The target was a DUF2459 domain-containing protein from unclassified Porticoccaceae.

Target sequence: MIAPMPDPMLYFTNNGLHTHVVMPSRALKALVPDLSQYVGDDAWLQIGWGDADYYGAAKQTLVMGARALLSPTAAILGVRCISDLSADFPKSTRLYPITLDQAAMTAALVLVSRYFKLNRSGRLTLVREKPTGELFFTSIGTYSILNTCNNWTAYILQEAGLKISPKLTIGPGQVERNVRKNGYSSTKI

Starting minibinder sequence: MKFKVGKYKNINGNDIYIILGYDEENDGYRIVYDPKKLVYKTEEEAEKKRKEFQEEYDRKKKKR

The two are predicted to dock like this:
């Protein structure tokens, strides 16, 4: 029996505070080979984007506000290895499988790969590692003082072909609503 | 934009080569995607393609 080749898949996730995309590890590592020194053979990578300064300077909002008037905000990518989609997410996280054709999946992967900033030697710059194993790398892209990973996630989904407006995205619930409007449903974890 | 060749290992440990472009705004390199071919198996092939990207970019810059 010859099974049909399944379409490529990514997942959209919403944990109530942040949104992410979950993409095939091997495919992303093929576009960003330097990731292989940081992440193993897990099947999936959870990717999010945001403002590095906001998280690290939460109690320094006044200083952060003054700096935002004077300089662009540095961007950061969070990468977490996912071995088991059913086990590696808290129960509160909503996970949406999104099956794409090859062209759409390639477009999404290429766009995400472009956010991995490479230094002069062509290497990633690891900024931080959380105790949960999540790795944070310097990123490329323009970042506003209104930091929401949700705009970035919407942008990736739009590139994947979903009808969604990244500019008008305010919160994670709005991204999730638009994912549902595109015909996708969450799966229980 | 300046183009260079980056050398990497694929997941099987073999050398691969990828064209990088300098993003002046972010002071960093990023991968230059070509739908025809992204990864090169030899530095010689990658260098040839890097030169093609550089020449095309320079040509467009003069034409502007």
């Amino acid at each position: 029996m010859i099974a049909p080749m399944p379409d490529p898949m990514l997942y959209f996730t919403n944990n109530g505070l942040h949104t992410h995309v979950v993409m095939p590890s091997r495919a992303l590592k093929a576009l960003v080979p330097d990731l292989s020194q940081y992440v193993g053979d897990d099947a999936w990578l959870q990717i999010g984007w945001g403002d590095a300064d906001y998280y690290g300077a939460a109690k320094q909002t006044l200083v952060m506000g003054a700096r935002a008037l004077l300089s662009p905000t540095a961007a950061i990518l969070g990468v977490r290895c996912i071995s088991d989609l059913s086990a590696d997410f808290p129960k509160s996280t909503r996970l949406y499988p999104i099956t794409l054709d090859q062209a759409a999946m390639t477009a999404a992967l290429v766009l995400v790969s472009r956010y991995f900033k490479l230094n002069r030697s062509g290497r990633l710059t690891l900024v931080r590692e959380k105790p949960t194993g999540e790795l944070f790398f310097t990123s490329i892209g323009t970042y506003s003082i209104l930091n929401t990973c949700n705009n970035w996630t919407a942008y990736i989904l739009q590139e994947a072909g979903l009808k969604i407006s990244p500019k008008l995205t305010i919160g994670p619930g709005q991204v999730e609503r638009n994912v549902r409007k595109n015909g996708y449903s969450s799966t229980k974890i | 934009m300046k183009f260079k060749v980056g050398k990497y290992k694929n997941i099987n440990g073999n050398d691969i080569y990828i064209i990088l472009g300098y993003d002046e705004e972010n002071d960093g390199y990023r991968i230059v995607y070509d739908p025809k071919k992204l990864v090169y198996k030899t530095e010689e092939e990658a260098e040839k393609k890097r030169k093609e990207f550089q020449e095309e970019y320079d040509r467009k810059k003069k034409k502007r």

All structures were computed, and each effect reflects how a predicted interface was rated rather than a measurement.

## Step 1: position 4

In the binder's first strand, p.Lys4Tyr replaced a lysine that hydrogen-bonded to the backbone of target Arg120. Computed binding went down relative to the starting design, which remained the baseline. The variant could not be placed reliably, but a rigid ring may have suited this spot less well than a flexible lysine.

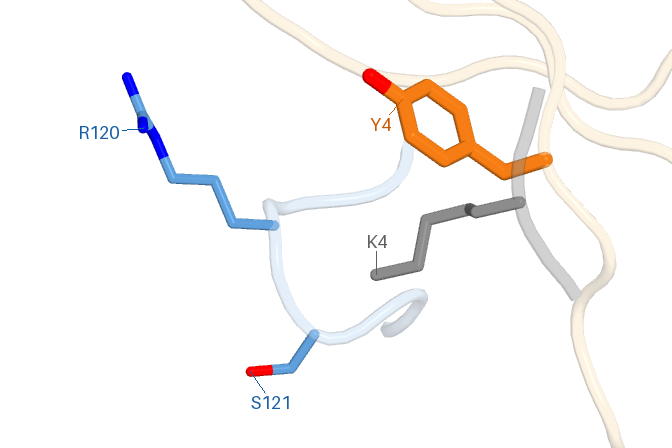
Binder p.Lys4Tyr near target Arg120 and Ser121, with the old side chain in gray, the new one in orange and target residues in blue. Only one of the repeated predictions is pictured each time, with dashes for its possible hydrogen bonds; only those that persist from model to model count as bonds in the text.

## Step 2: positions 8 and 29

The binder received p.Tyr8Met and p.Tyr29Ser. Tyr8, in the first strand, lay against target Pro33, Asp34 and Gly122 and hydrogen-bonded to the Gly122 backbone. Tyr29, in the third, touched target Leu118 and Arg120 and shared a backbone hydrogen bond with Leu118. The pair was predicted to be severely damaging and was dropped. No dependable pose emerged, plausibly because removing both rings cost too much contact surface.

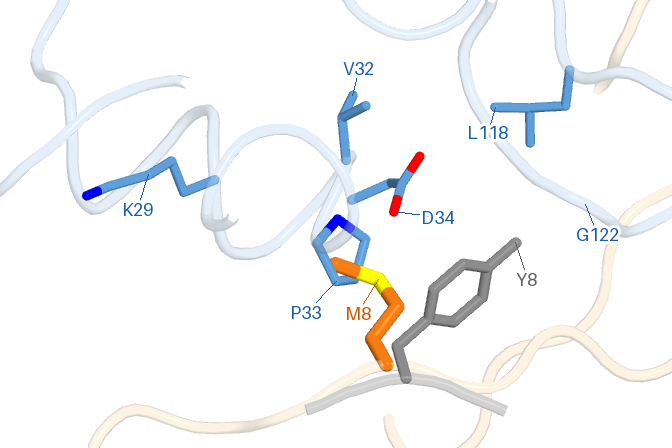
Binder p.Tyr8Met overlaid on the earlier pose, near target Pro33, Asp34 and Gly122.

## Step 3: positions 4 and 20

Two glutamates entered through p.Lys4Glu and p.Leu20Glu. Binder Lys4 had reached the target's Arg120 backbone, while Leu20, in the second strand, rested on target Leu118. Computed binding fell sharply, so the baseline stayed. The new contacts were uncertain. Placing a charge against a leucine was a likely cost, though either substitution could have contributed.

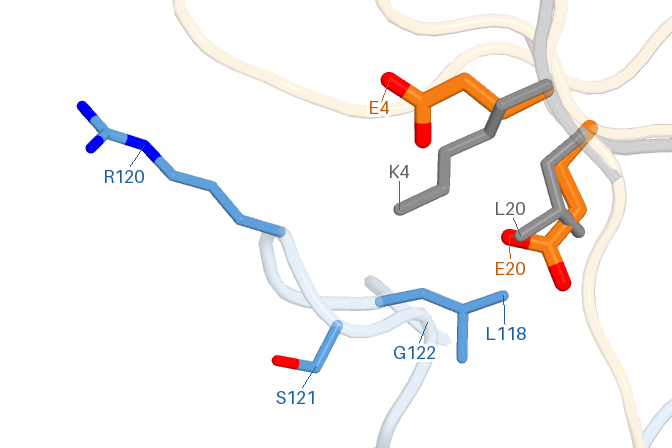
Binder p.Leu20Glu and p.Lys4Glu overlaid on the earlier pose, near target Leu118 and Arg120.

## Step 4: positions 20 and 26

Here p.Leu20Tyr altered the same contact with target Leu118, and p.Asn26Met altered a binder loop. Asn26 had touched target Ile140, hydrogen-bonded to the target's Gly141 backbone and used its own backbone to bond with target Lys117. The combination was predicted to be damaging and was not kept. Without a trustworthy pose, crowding by tyrosine and loss of the asparagine amide both remained possible causes.

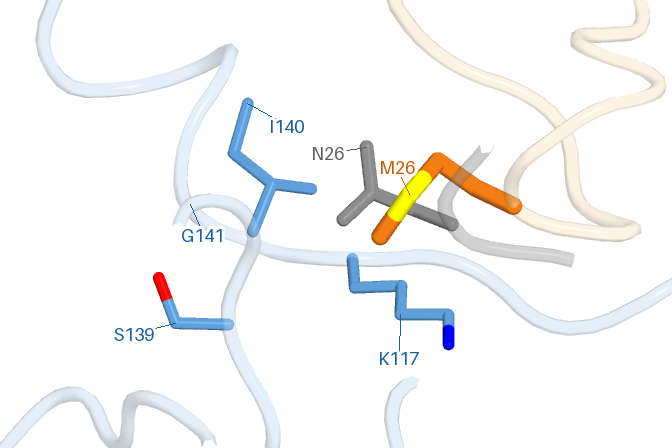
Binder p.Asn26Met with target Lys117, Ile140 and Gly141.

## Step 5: position 11

The substitution p.Ile11Leu reshaped a binder loop residue that only grazed target Arg26, Lys29 and Ser36. Computed binding went up greatly, and this variant became the baseline. Leu11 now nestled against Arg26 and Lys29 in a helical part of the target, although binder Ile16 lost contact with target Pro33. Leucine branches farther from the backbone than isoleucine, which probably helped it meet the long hydrocarbon stems of these two charged residues.

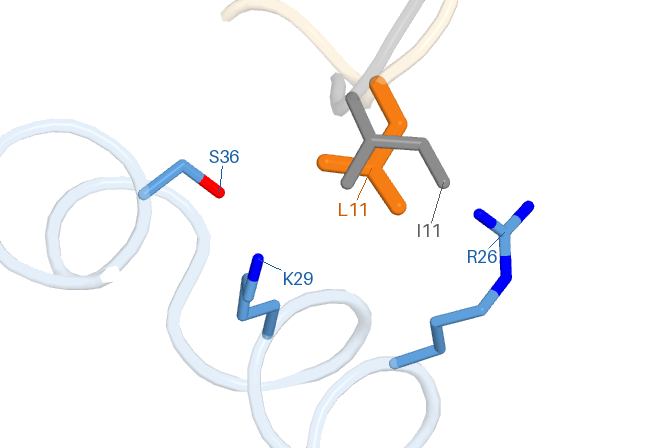
Binder p.Ile11Leu with target Arg26, Lys29 and Ser36.

## Step 6: positions 23 and 38

Next, p.Asp23Met was paired with p.Leu38Tyr. Binder Asp23, in the second strand, had contacted target Ile140, and the loop residue Leu38 had contacted target Leu31 and Val110. Computed binding dropped steeply, and neither substitution was retained. The complex was too uncertain to interpret, though tyrosine may have been too bulky at position 38.

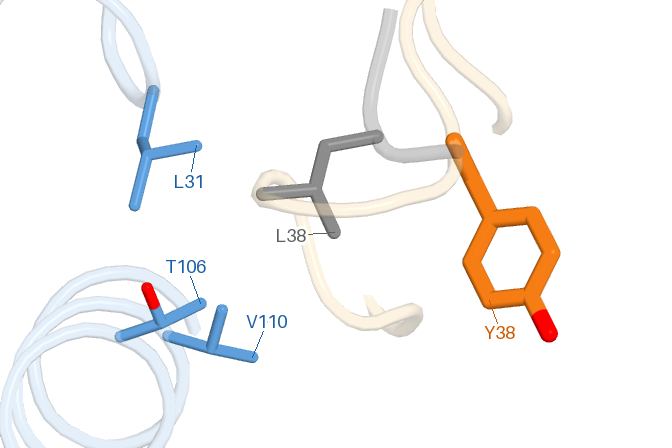
Binder p.Leu38Tyr overlaid on the earlier pose, near target Leu31, Thr106 and Val110.

## Step 7: position 4

The substitution p.Lys4Tyr recurred on the Leu11 baseline, where binder Lys4 still bonded to the target's Arg120 backbone. It was predicted to be highly damaging and was discarded. Tyr4 found no lasting partner, and binder Leu20 left target Leu118. Meanwhile, binder Ile31 reached Leu118, and binder Tyr33 touched target Leu31 and bonded to its backbone. These changes suggested a shifted interface whose new contacts did not repay the losses.

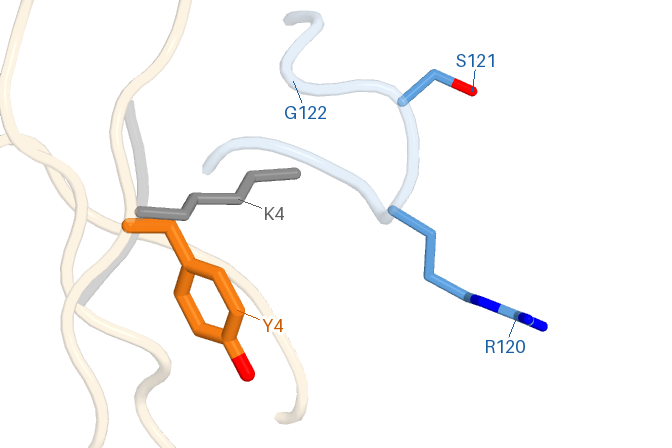
Binder p.Lys4Tyr with target Arg120, Ser121 and Gly122.

## Step 8: positions 33 and 41

Two binder loop residues changed through p.Tyr33His and p.Lys41Asp. Tyr33 had leaned on target Val110 and Arg114, whereas Lys41 had no consistent target contact. The pair was predicted to be advantageous and joined the baseline. His33 touched target Leu31 and Val110 and hydrogen-bonded to target Ser113, and binder Ile31 gained contact with target Leu118. The smaller ring may have fitted better between these helical residues. Binder Asp41 also lacked a steady partner, but an effect of its reversed charge could not be excluded.

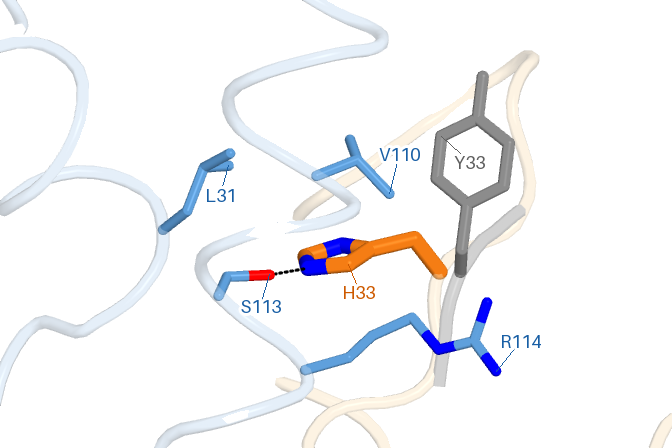
Binder p.Tyr33His with target Leu31, Val110, Ser113 and Arg114.

## Step 9: positions 9, 11 and 30

This step combined p.Lys9His, p.Leu11Tyr and p.Arg30Ala. Binder Lys9 had brushed target Pro33, Leu11 had rested on target Arg26 and Lys29, and Arg30 had touched target Ile140 near the like-charged target Arg114. Computed binding went far down, leaving the baseline unchanged.

His9 still brushed Pro33, but Tyr11 merely skimmed target Asp41, and Ala30 scarcely reached Arg114. Binder Asp27 gained a salt bridge with target Arg120, while binder Lys4, Asp23 and Asn26 lost their links to target Arg120, Ile140 and Gly141, respectively. Lost packing probably outweighed any relief of charge repulsion.

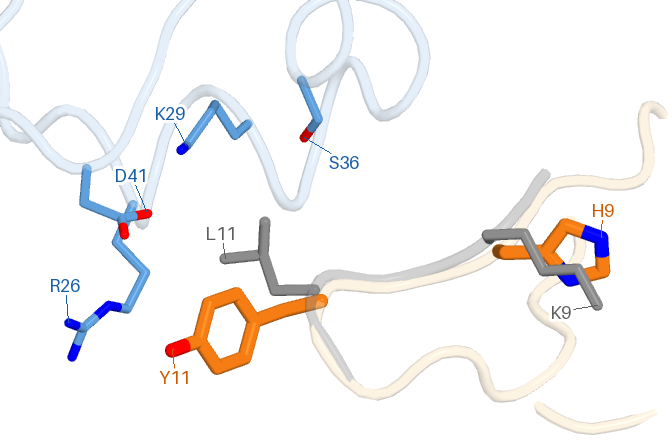
Binder p.Leu11Tyr and p.Lys9His with target Arg26, Lys29, Ser36 and Asp41.

## Step 10: positions 20 and 26

With p.Leu20Glu and p.Asn26Ser, the binder exchanged the leucine beside target Leu118 and the asparagine that met target Lys117, Ile140 and Gly141. The pair was predicted to be very damaging and was set aside. No reliable arrangement was found. As in step 3, a carboxylate facing Leu118 was a suspect, but it was never tested alone.

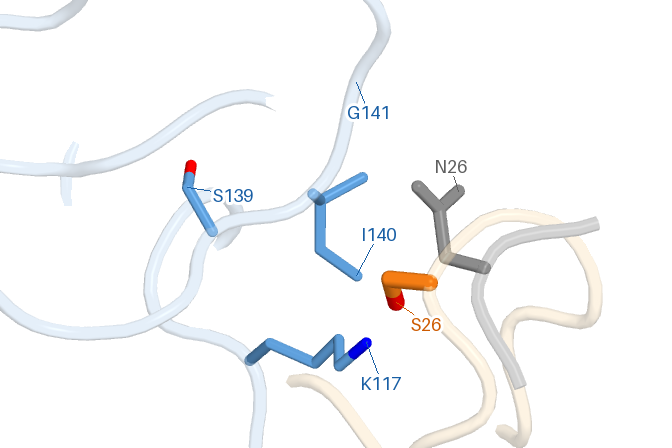
Binder p.Asn26Ser overlaid on the earlier pose, near target Lys117, Ile140 and Gly141.

## Step 11: position 28

In the binder's third strand, p.Gly28Arg replaced a glycine in faint contact with target Lys117 and Leu118. Computed binding plunged, and glycine stayed. The variant had no well-defined pose. Arginine may have lacked room beside this target loop, or the strand may have needed glycine's backbone freedom.

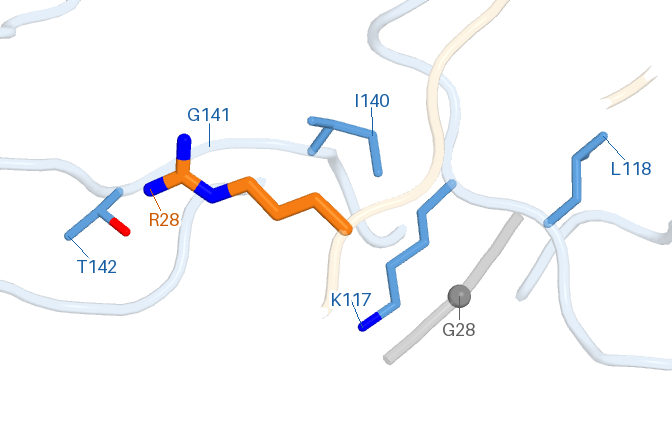
Binder p.Gly28Arg overlaid on the earlier pose, near target Lys117, Leu118 and Ile140.

## Step 12: positions 4, 31 and 40

The substitutions p.Lys4Leu, p.Ile31Val and p.Tyr40Phe came together. Binder Lys4 had bonded to the target's Arg120 backbone, Ile31 had sat against target Val32 and Leu118, and Tyr40 had no regular target partner. The set was predicted to be strongly damaging and was rejected. Its contacts could not be established. Valine might have left a gap in a hydrophobic patch, but the three effects were inseparable.

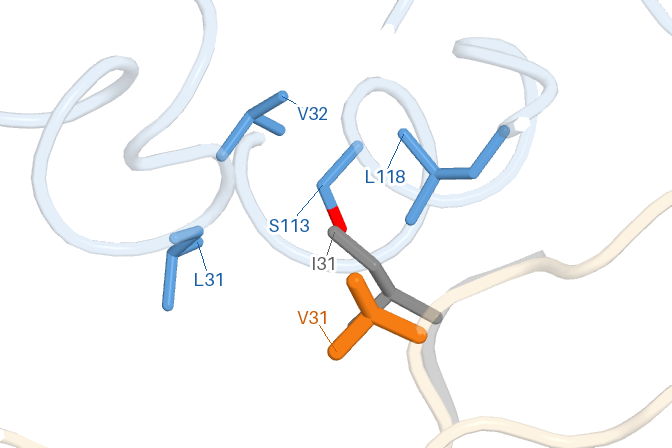
Binder p.Ile31Val with target Leu31, Val32 and Leu118.

## Step 13: positions 26, 29 and 38

The binder received p.Asn26Trp, p.Tyr29Leu and p.Leu38Ala. Asn26 had engaged target Lys117, Ile140 and Gly141, Tyr29 had lain along target Leu118 and Arg120, and Leu38 had touched target Leu31 and Val110. Computed binding went up, and all three entered the baseline.

Trp26 spread across Lys117 and Ile140 and hydrogen-bonded to the Leu118 backbone. Leu29 preserved both the packing and the backbone bond with Leu118, while Ala38 only grazed Leu31. Binder Asp27 now lay against Arg120 in a salt bridge, and binder His33 bonded to the Leu31 backbone. Binder Lys4 lost its bond to Arg120, binder Asp23 left Ile140, and binder Arg30 was no longer close to target Arg114.

Tryptophan offers both a broad surface and a hydrogen-bond donor, and the smaller Leu29 may have freed Arg120 to pair with Asp27. Neither explanation was tested separately.

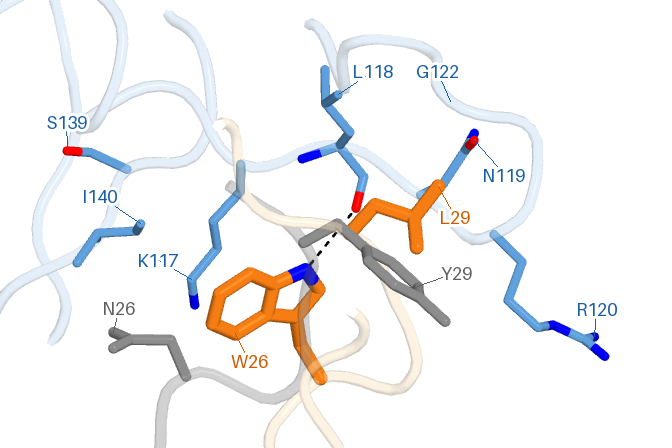
Binder p.Tyr29Leu and p.Asn26Trp with target Lys117, Leu118, Arg120 and Ile140.

## Step 14: positions 27 and 32

Here p.Asp27Arg changed the binder's salt-bridge partner for target Arg120, and p.Val32Ala shortened a binder loop residue lightly touching target Arg114. Computed binding fell a long way, so the baseline held. Although the pose was unresolved, turning an attraction into a repulsion between arginines was a plausible cause.

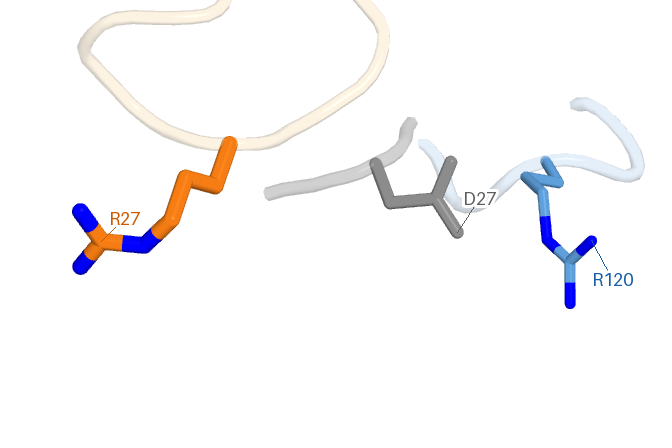
Binder p.Asp27Arg overlaid on the earlier pose, near target Arg120.

## Step 15: positions 28 and 30

Both p.Gly28Thr and p.Arg30Gly lay in the binder's third strand. Gly28 had skimmed target Leu118, Asn119 and Arg120, and Arg30 had contacted target Ile140. They were predicted to be severely damaging and were not carried forward. No credible placement resulted. A side chain at position 28 may again have been hard to accommodate, and shortening residue 30 probably sacrificed packing.

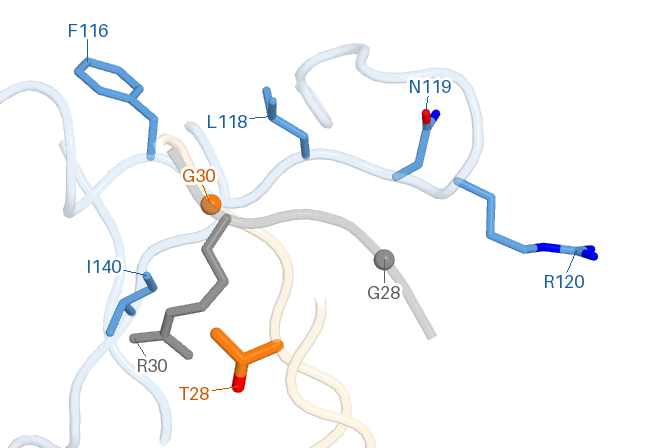
Binder p.Gly28Thr and p.Arg30Gly overlaid on the earlier pose, near target Leu118, Asn119 and Ile140.

## Step 16: positions 16 and 27

The substitutions p.Ile16Leu and p.Asp27Asn both roughly preserved size. In this baseline, binder Ile16 once again touched target Pro33, and Asp27 paired with target Arg120. Computed binding went down sharply, and the variant was dropped. Its geometry was uncertain, but neutral asparagine cannot form a salt bridge, so lost charge could explain both this result and step 14. A role for Leu16 remained possible.

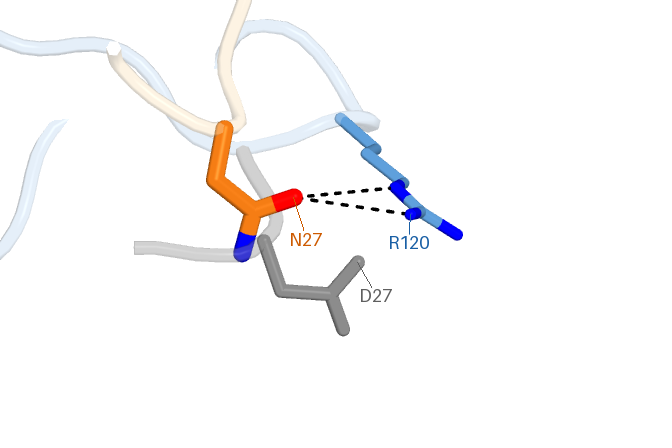
Binder p.Asp27Asn with target Arg120.

## Step 17: positions 20, 28 and 35

This step joined p.Leu20Ala, p.Gly28Asn and p.Pro35Val. Binder Leu20 had rested on target Leu118, Gly28 had brushed target Leu118 through Arg120, and the loop residue Pro35 had met target Val110. The trio was predicted to be highly damaging, and the baseline stood. With no dependable pose, lost packing, crowding at position 28 and a looser loop were all candidate causes.

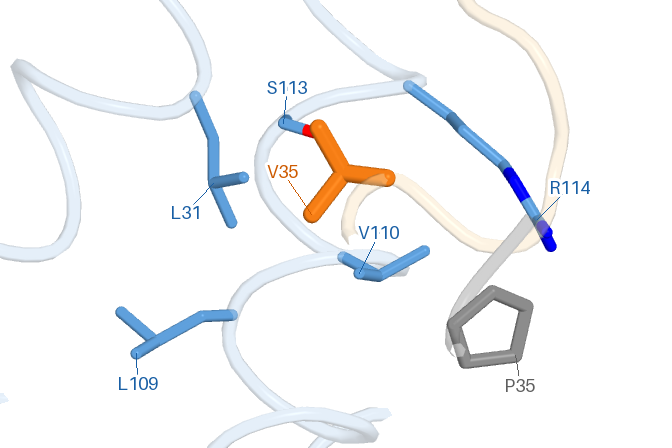
Binder p.Pro35Val overlaid on the earlier pose, near target Val110, Ser113 and Arg114.

## The resulting design

The best design came from step 13 and carried p.Ile11Leu, p.Asn26Trp, p.Tyr29Leu, p.Tyr33His, p.Leu38Ala and p.Lys41Asp. Its computed binding was far above that of the starting design, and its interface was predicted with confidence.

Final sequence: MKFKVGKYKNLNGNDIYIILGYDEEWDGLRIVHDPKKAVYDTEEEAEKKRKEFQEEYDRKKKKR

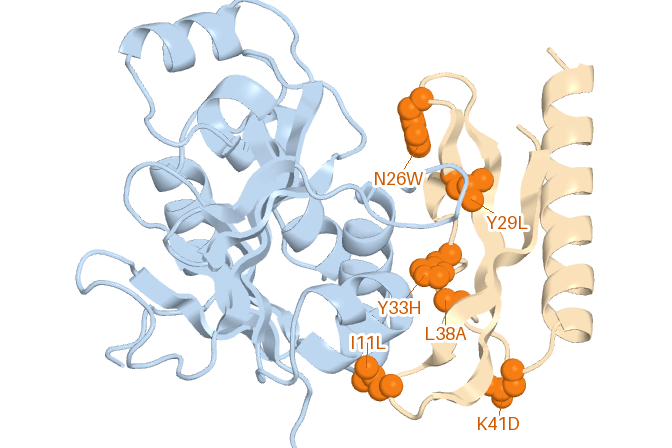
The whole final complex, with the target in pale blue, the binder in pale orange and side chains that differ from the start as orange spheres.

The predictions favored hydrophobic cover for target Leu118, supplied by binder Leu20, Leu29 and Ile31, together with a backbone hydrogen bond from position 29. Nearby, the favored binder had a large aromatic donor at 26 against target Lys117 and Ile140, an acid at 27 for target Arg120, glycine at 28 and a long side chain at 30 reaching Ile140.

Toward the target's helices, the predictions favored leucine at binder position 11 against target Arg26 and Lys29, the only gain traced to a single substitution. Binder Tyr8, Ile16 and Ile18 provided nonpolar surface for target Pro33. A compact polar ring at 33 met target Leu31 and Val110, and binder Pro35 also covered Val110.

The predictions argued most directly against tyrosine at binder position 4 and arginine at 28. On the weaker evidence of combined substitutions, they also disfavored other side chains at 28, replacing Tyr8 or Leu20, removing the negative charge at 27 and shortening residues 30 or 31.